# Fitting a helical minibinder to a mixed polar and nonpolar surface

A site that mixes aromatic and aliphatic side chains with aspartates poses a double problem: a binder must cover nonpolar surface while compensating any polar group it takes out of water. Here the site belongs to a Streptomyces alpha-amylase/branching enzyme C-terminal all beta domain-containing protein, and its partner is an 80-residue minibinder.

Target sequence: MRGPDWWLLDPEYGAEADHRGVRDLVRDLNGVYRATPALWQRDTDPAGFEWITGDAADDNVFAFLRRDADGTPLLAVSHLSATVRHDYRLGVPDDVPAWAEVLNTDAARYGGGDVTHPDVVKPEPQPWHGRPASIRLTLPPLATVWLRPA

Starting binder: SERQDLVAGLAVALAFIRDLVRRLPEDDPSDPITQEELREFGRAFVELMAALRPFPPEFVERIRRIIRRILEKLRRAAAQ

Predicted complex (target, then binder):
Amino acid sequence: MRGPDWWLLDPEYGAEADHRGVRDLVRDLNGVYRATPALWQRDTDPAGFEWITGDAADDNVFAFLRRDADGTPLLAVSHLSATVRHDYRLGVPDDVPAWAEVLNTDAARYGGGDVTHPDVVKPEPQPWHGRPASIRLTLPPLATVWLRPA
Amino acid sequence: SERQDLVAGLAVALAFIRDLVRRLPEDDPSDPITQEELREFGRAFVELMAALRPFPPEFVERIRRIIRRILEKLRRAAAQ
């Protein structure tokens, strides 16, 4: 069953010839979304959503946490700049010992530049964004990365 | 739900913007996608996510309009 009016999640709407990578992204994303309860279990509950940073003065990076009913987080980071950002520091909770990538829209199969970082990123004890720990990421241009506890 | 759709929609919308930026660096200097437009998109998304409730149709339509404008620019540039 389709969701409401958000047509970009339907593979049919992303099937334009010039956007094959985005079409493949929409298809894969539907599967990842269903497999990631943090993205839907607490959709309208304040406890299921928490901003890390949403200020464009932070180099157009928007990052937030979603949580499922058990408190398990998903970390979403979107980079709205046309350049790669190396060594971007992002505040994280101190109770997650490692983060693993679940989705990266910069992957070559989605038409991206395939800017990569380690499969697992571990927090440093450096406070950042008002949080007790932080991770360092390489942020691809104009991309979204989702991370889960490893 | 509508919030679920919008979180996923942000990922997809950025991939469309990336495709446009890569294909059209010189194609339409009179109507470029600007940093201000990217900031407006990001702030609209932030506003919708901060509501923590089902999205009103007008907020969803605002995001849809921005994406349609980006796709239209891509199509025009590809025709040149």

All structures and binding effects come from computation, not measurement. Each step modifies the template, meaning the best design so far. Residues belong to the binder unless labelled as the target's.

## The first helix and the loop after the second

In step 1, the binder with D19R is predicted to underperform the template. D19, in the first helix, hydrogen-bonds to target H19. The arginine variant cannot be placed reliably, so its contacts offer no explanation, and the edit is dropped.

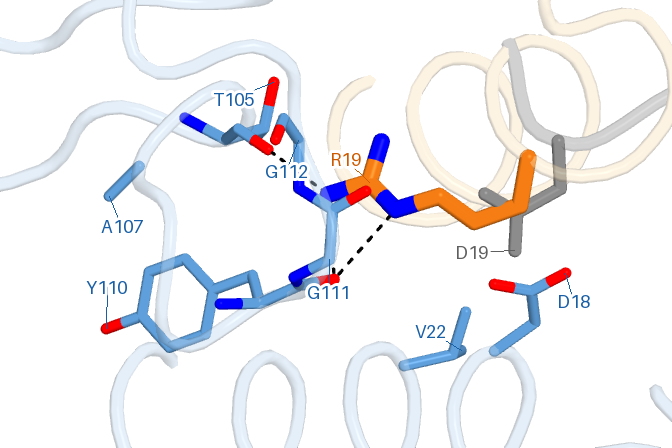
D19R near target D18, Y110 and G111, with the old side chain gray, the new one orange and target residues blue. Throughout, dashed lines are the polar contacts of just the one model drawn; only those that persist from model to model count as bonds in the text.

Relative to the template, L14R in step 2 gives a poorer predicted binder. L14 rests against target L80, whereas the variant has no dependable pose. A charge may be costly on this nonpolar patch, and leucine stays.

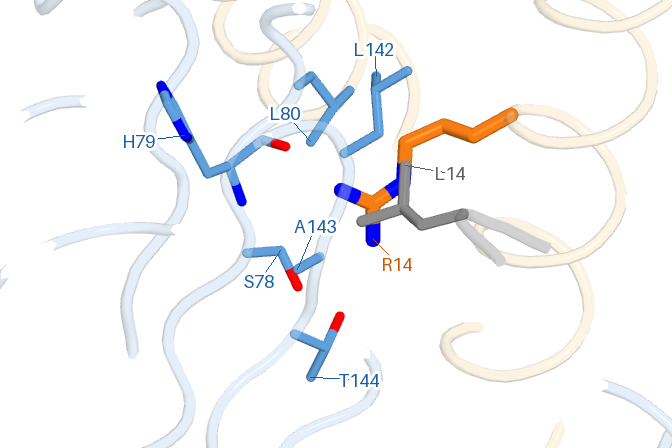
L14R, superimposed on the earlier design's pose, near target L80, L142 and T144.

Once A11L is made in step 3, the modelled interaction is greatly strengthened. Alanine touches target T144; leucine keeps that contact and also reaches target L29, probably filling space the methyl group leaves empty. The binder shifts: Q4 gains a hydrogen bond to target N30, and V7 trades target F64 for target L29. A11L enters the template.

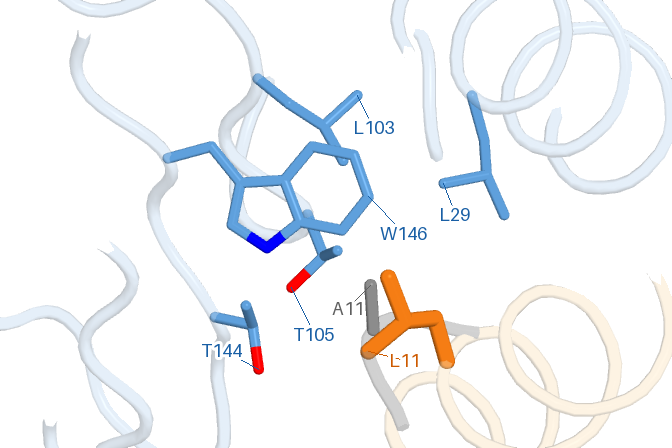
A11L among target L29, T144 and W146.

Step 4, D19R+L52P, is predicted to be favorable. D19 now only grazes target G111, whereas R19 forms a salt bridge with target D18 and a hydrogen bond to the backbone of target Y110. In the loop after the second helix, proline keeps leucine's contacts with target T44 and P46 but loses target D45.

Both edits are carried forward, and neither can take sole credit. Since D19R alone hurts in step 1, any benefit from it probably depends on the pose adopted with L11, or on P52.

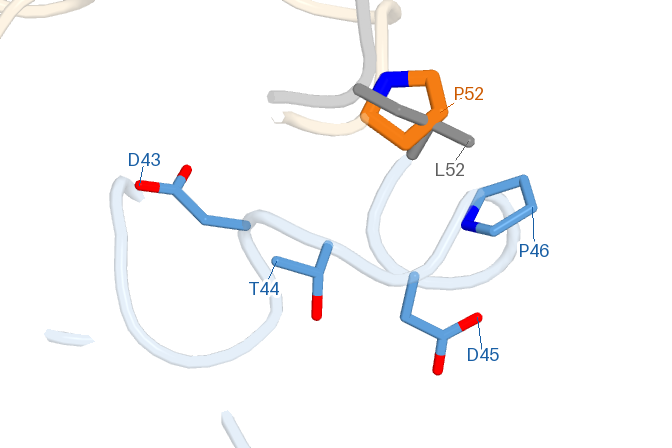
L52P beside target T44, D45 and P46.

## The second helix

In step 5, the binder with R39E is expected to fall short of the template. Arginine skims target D55, and glutamate skims target N60. Such faint contacts explain little, although a negative charge near that aspartate may be unwelcome. R39 stays.

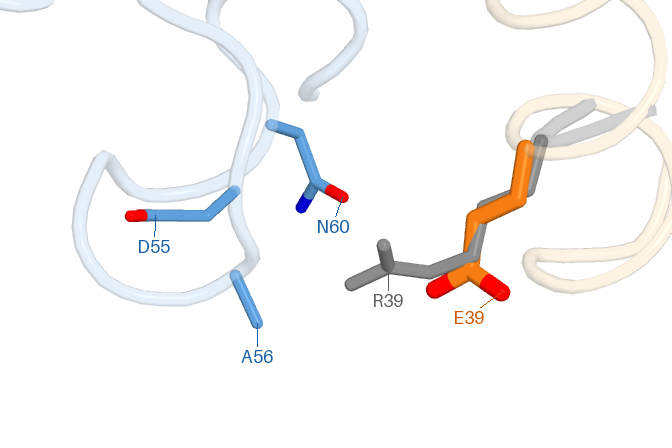
R39E near target D55 and N60.

Compared with the template, F45Y in step 6 yields an equivalent predicted binder. Phenylalanine lies against target T144; tyrosine meets target F64 and hydrogen-bonds to target W146. The new bond may merely repay the cost of taking the hydroxyl out of water. The template keeps F45.

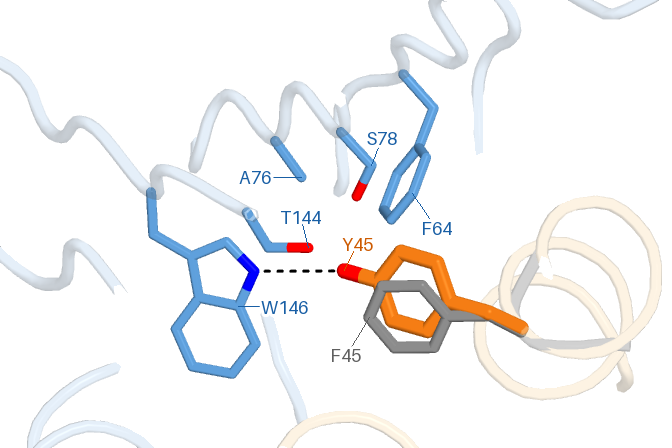
F45Y among target F64, T144 and W146.

## The end of the first helix

With F16R+V21D made in step 7, the computed interaction is preserved. F16 contacts target L8 and V22; arginine still reaches that valine and hydrogen-bonds to the leucine's backbone. In the following loop, D21 touches target L142 as valine does. Retained contacts may explain the tolerance, but neither edit is adopted.

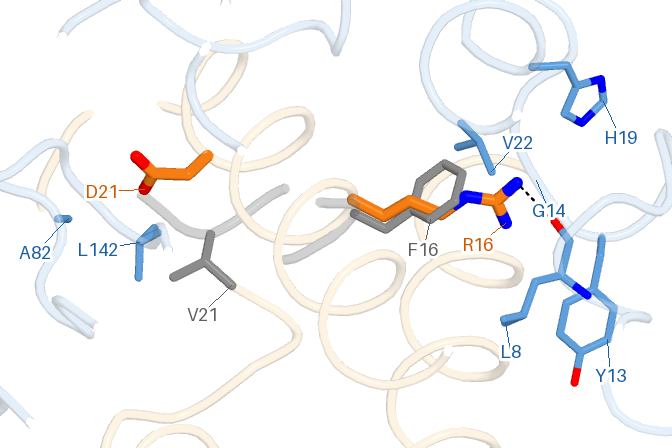
F16R+V21D with target L8, V22 and L142.

F16R alone, in step 8, has no appreciable predicted effect. Arginine gives up target L8, lies against target Y13 and V22, and pairs with target D18, apparently an even trade for the ring. By comparison with step 7, V21D also seems roughly neutral. The template is unchanged.

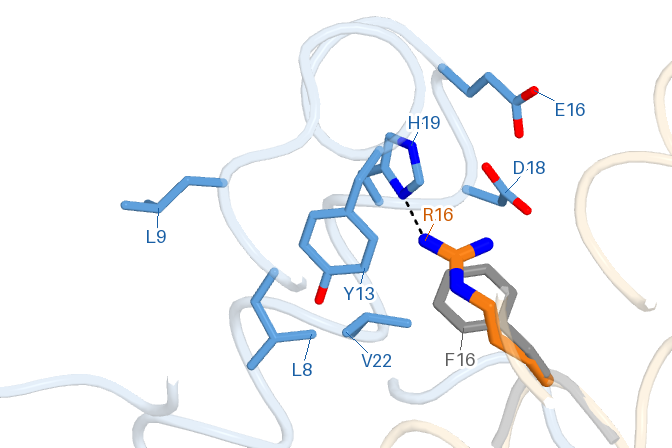
F16R near target Y13, D18 and V22.

In step 9, the binder with R18Y+R53A is predicted to trail the template. Tyrosine retains contact with target P141 and L142 and bonds to the backbone of target G113, but loses R18's salt bridge to target D106. In the loop, A53 keeps the backbone hydrogen bond to target D43 while giving up the salt bridge to it. Either missing charge pair could be responsible, and both arginines stay.

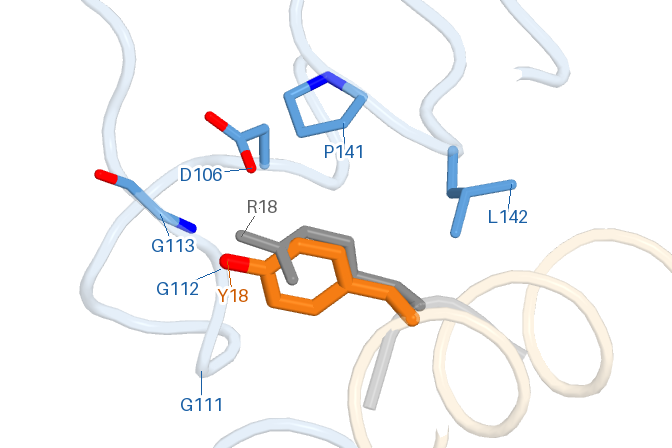
R18Y near target D106, G113 and L142.

## Across the target's strands

Relative to the template, G42K in step 10 makes a weaker modelled binder. Glycine, in the second helix, scarcely reaches target F62 and L80. Lysine contacts both and forms a salt bridge with target D55, yet V7 loses target L29. The long side chain may crowd a close approach between the proteins, and it is not kept.

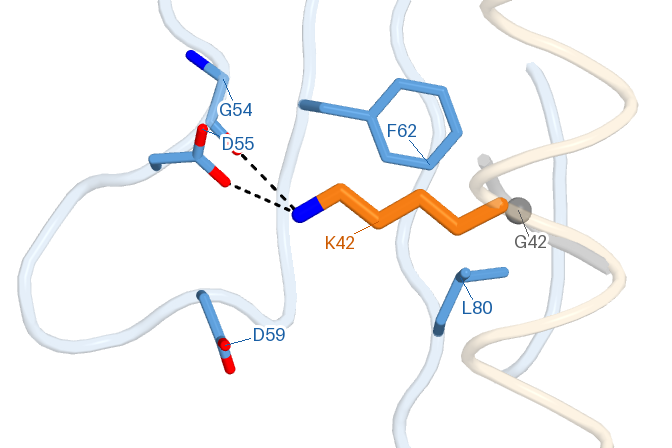
G42K beside target D55, F62 and L80.

Once F45V is made in step 11, the predicted interaction is undermined. The ring's contact with target T144 disappears, and valine only brushes target S78. Given that tyrosine is tolerated, this position appears to need reach or aromatic bulk. F45 remains.

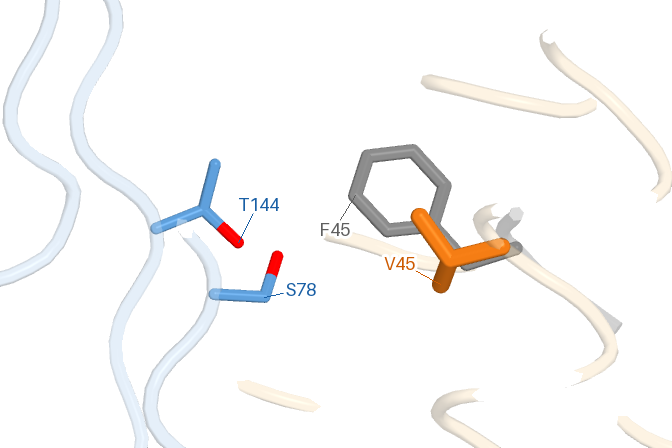
F45V near target S78 and T144.

Step 12, M49R+R53E, is computed to be strongly unfavorable. M49 nestles against target F49 and F64, whereas arginine lies by target W51 and G54 in a shifted pose. E53 loses all of R53's steady contacts, including those with target D43. Charge at an aromatic patch and repulsion from the aspartate are both plausible causes, which this step cannot separate. Both edits are discarded.

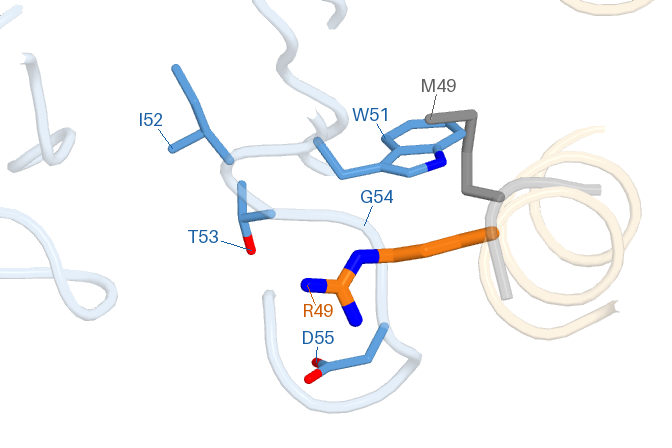
M49R near target W51 and G54, with the old binder superimposed on the new pose.

## Loop contacts and neighboring helix positions

In step 13, the binder with V21L+E72R is expected to underperform the template. L21 loses valine's steady contact with target L142, while position 72, in the third helix, only grazes target W7 before and after. The contacts point tentatively to V21L, and neither edit is kept.

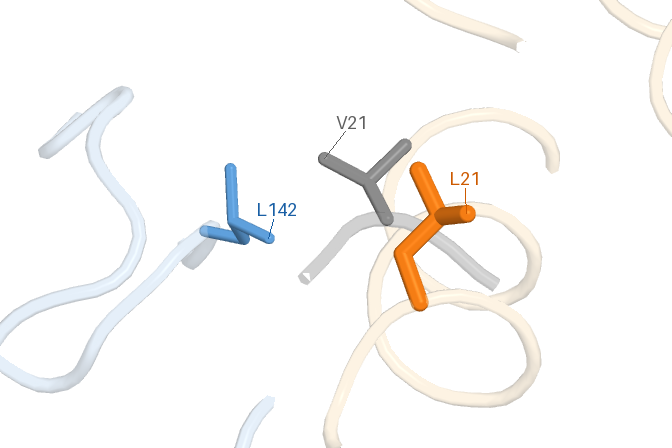
V21L beside target L142.

Against the template, V21L+Q35R in step 14 gives a poorer predicted binder. Here leucine does keep target L142, but R35 forfeits glutamine's hydrogen bond to target N60 and finds no stable partner. The pair is dropped. V21L is common to both setbacks but is never tested alone, so its role remains uncertain.

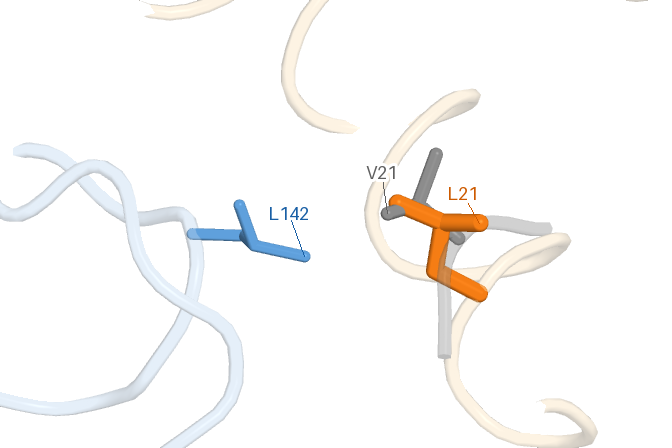
V21L and the neighboring target L142.

With Q4F+P25T made in step 15, the modelled interaction weakens. F4 spreads over target L29, N30 and Y33 but cannot make glutamine's hydrogen bond to target N30. In the loop, T25 loses proline's contact with target S81. Either loss, or a more flexible loop, could account for the result. The template stands.

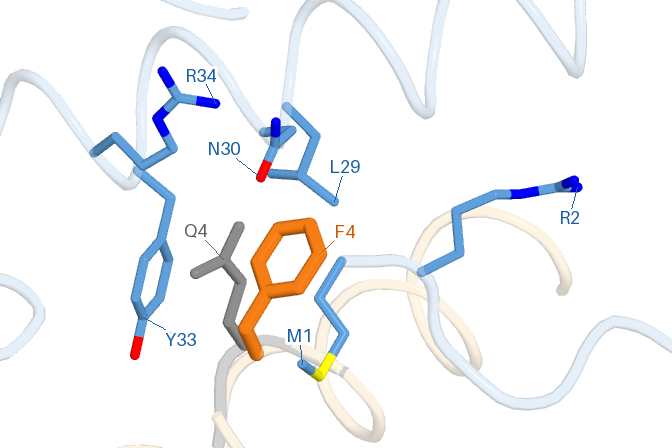
Q4F against target L29, N30 and Y33.

## Nonpolar packing and the acidic border

L11M, in step 16, is predicted to be neutral. Methionine spans target L29 and T144 just as leucine does, which supports the idea that this position needs a nonpolar side chain longer than alanine's. Leucine is retained.

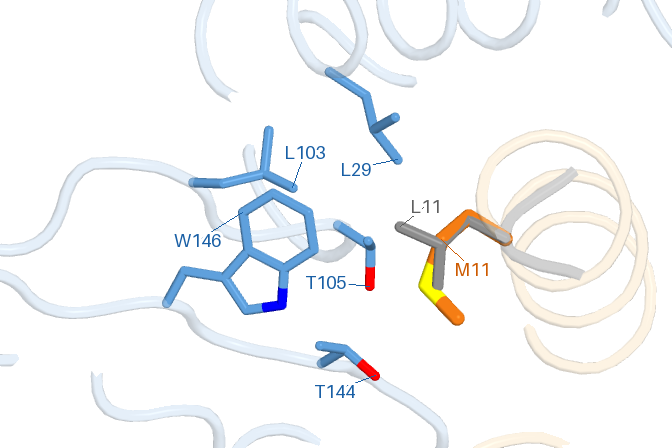
L11M among target L29, T144 and W146.

In step 17, the binder with L38Q+L74I is predicted to fall far below the template. Q38 still touches target L80 and adds a hydrogen bond to target N60. Position 74 goes from no steady contact to a glancing one with target Y13. A polar amide may be a poor substitute for leucine, or the β-branched isoleucine may disturb the third helix; the contacts do not decide. Both edits are dropped.

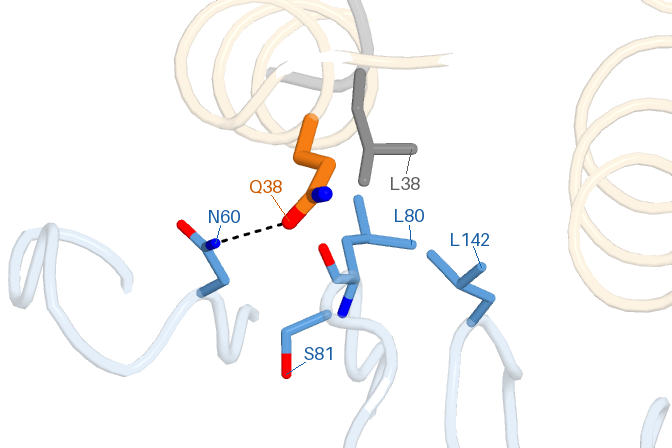
L38Q near target N60 and L80.

Relative to the template, R19H in step 18 makes a poorer predicted binder. Histidine touches target D18 but supplies neither the salt bridge nor the bond to the backbone of target Y110. Arginine's length and charge therefore seem useful in this pose, and R19 stays.

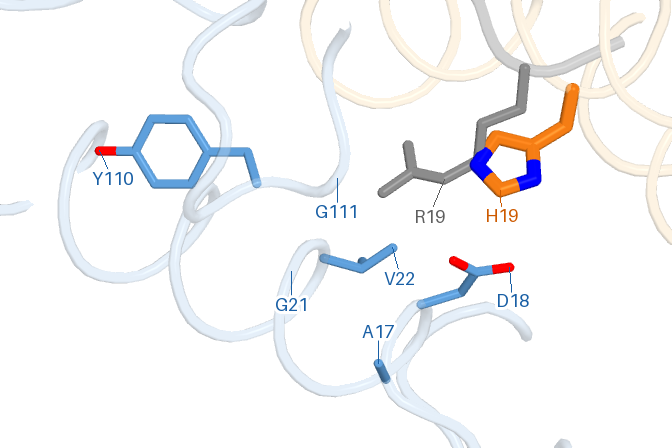
R19H near target D18 and Y110.

## What the target asks of a binder

The best design overall is A11L+D19R+L52P, predicted to bind far better than the start and modelled with a confident interface.

Final binder: SERQDLVAGLLVALAFIRRLVRRLPEDDPSDPITQEELREFGRAFVELMAAPRPFPPEFVERIRRIIRRILEKLRRAAAQ

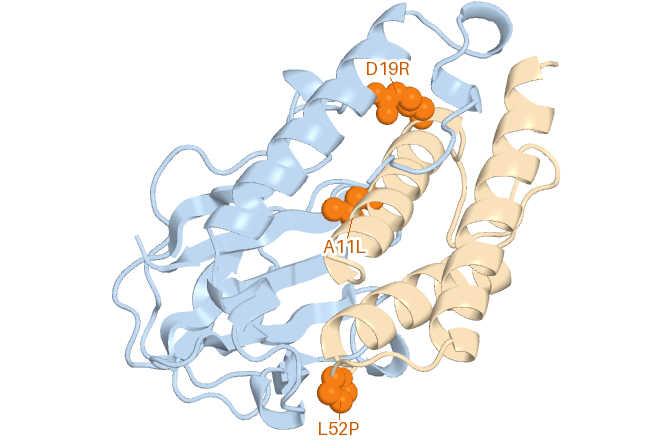
The final complex, with the target pale blue, the binder pale orange and the side chains from A11L+D19R+L52P as orange spheres.

The predictions favor a nonpolar center, most clearly leucine or methionine at position 11, bridging target L29 and T144. They also favor leucine at 14, an aromatic ring at 45 and glycine over lysine at 42. Paired edits suggest, less firmly, keeping L38 and M49 nonpolar and leaving Q4, P25 and Q35 in place.

Around this center, the preferred design sets R18, R19 and R53 against target D106, D18 and D43, respectively. Only R19 is tested singly, and it is favored only in the later template. Position 16 accepts phenylalanine or arginine, and position 21 appears to tolerate aspartate.

The predictions discourage charge on the central nonpolar patches, glutamate at 39, a short side chain at 45, and adding a hydrogen bond or salt bridge at the expense of the surrounding fit.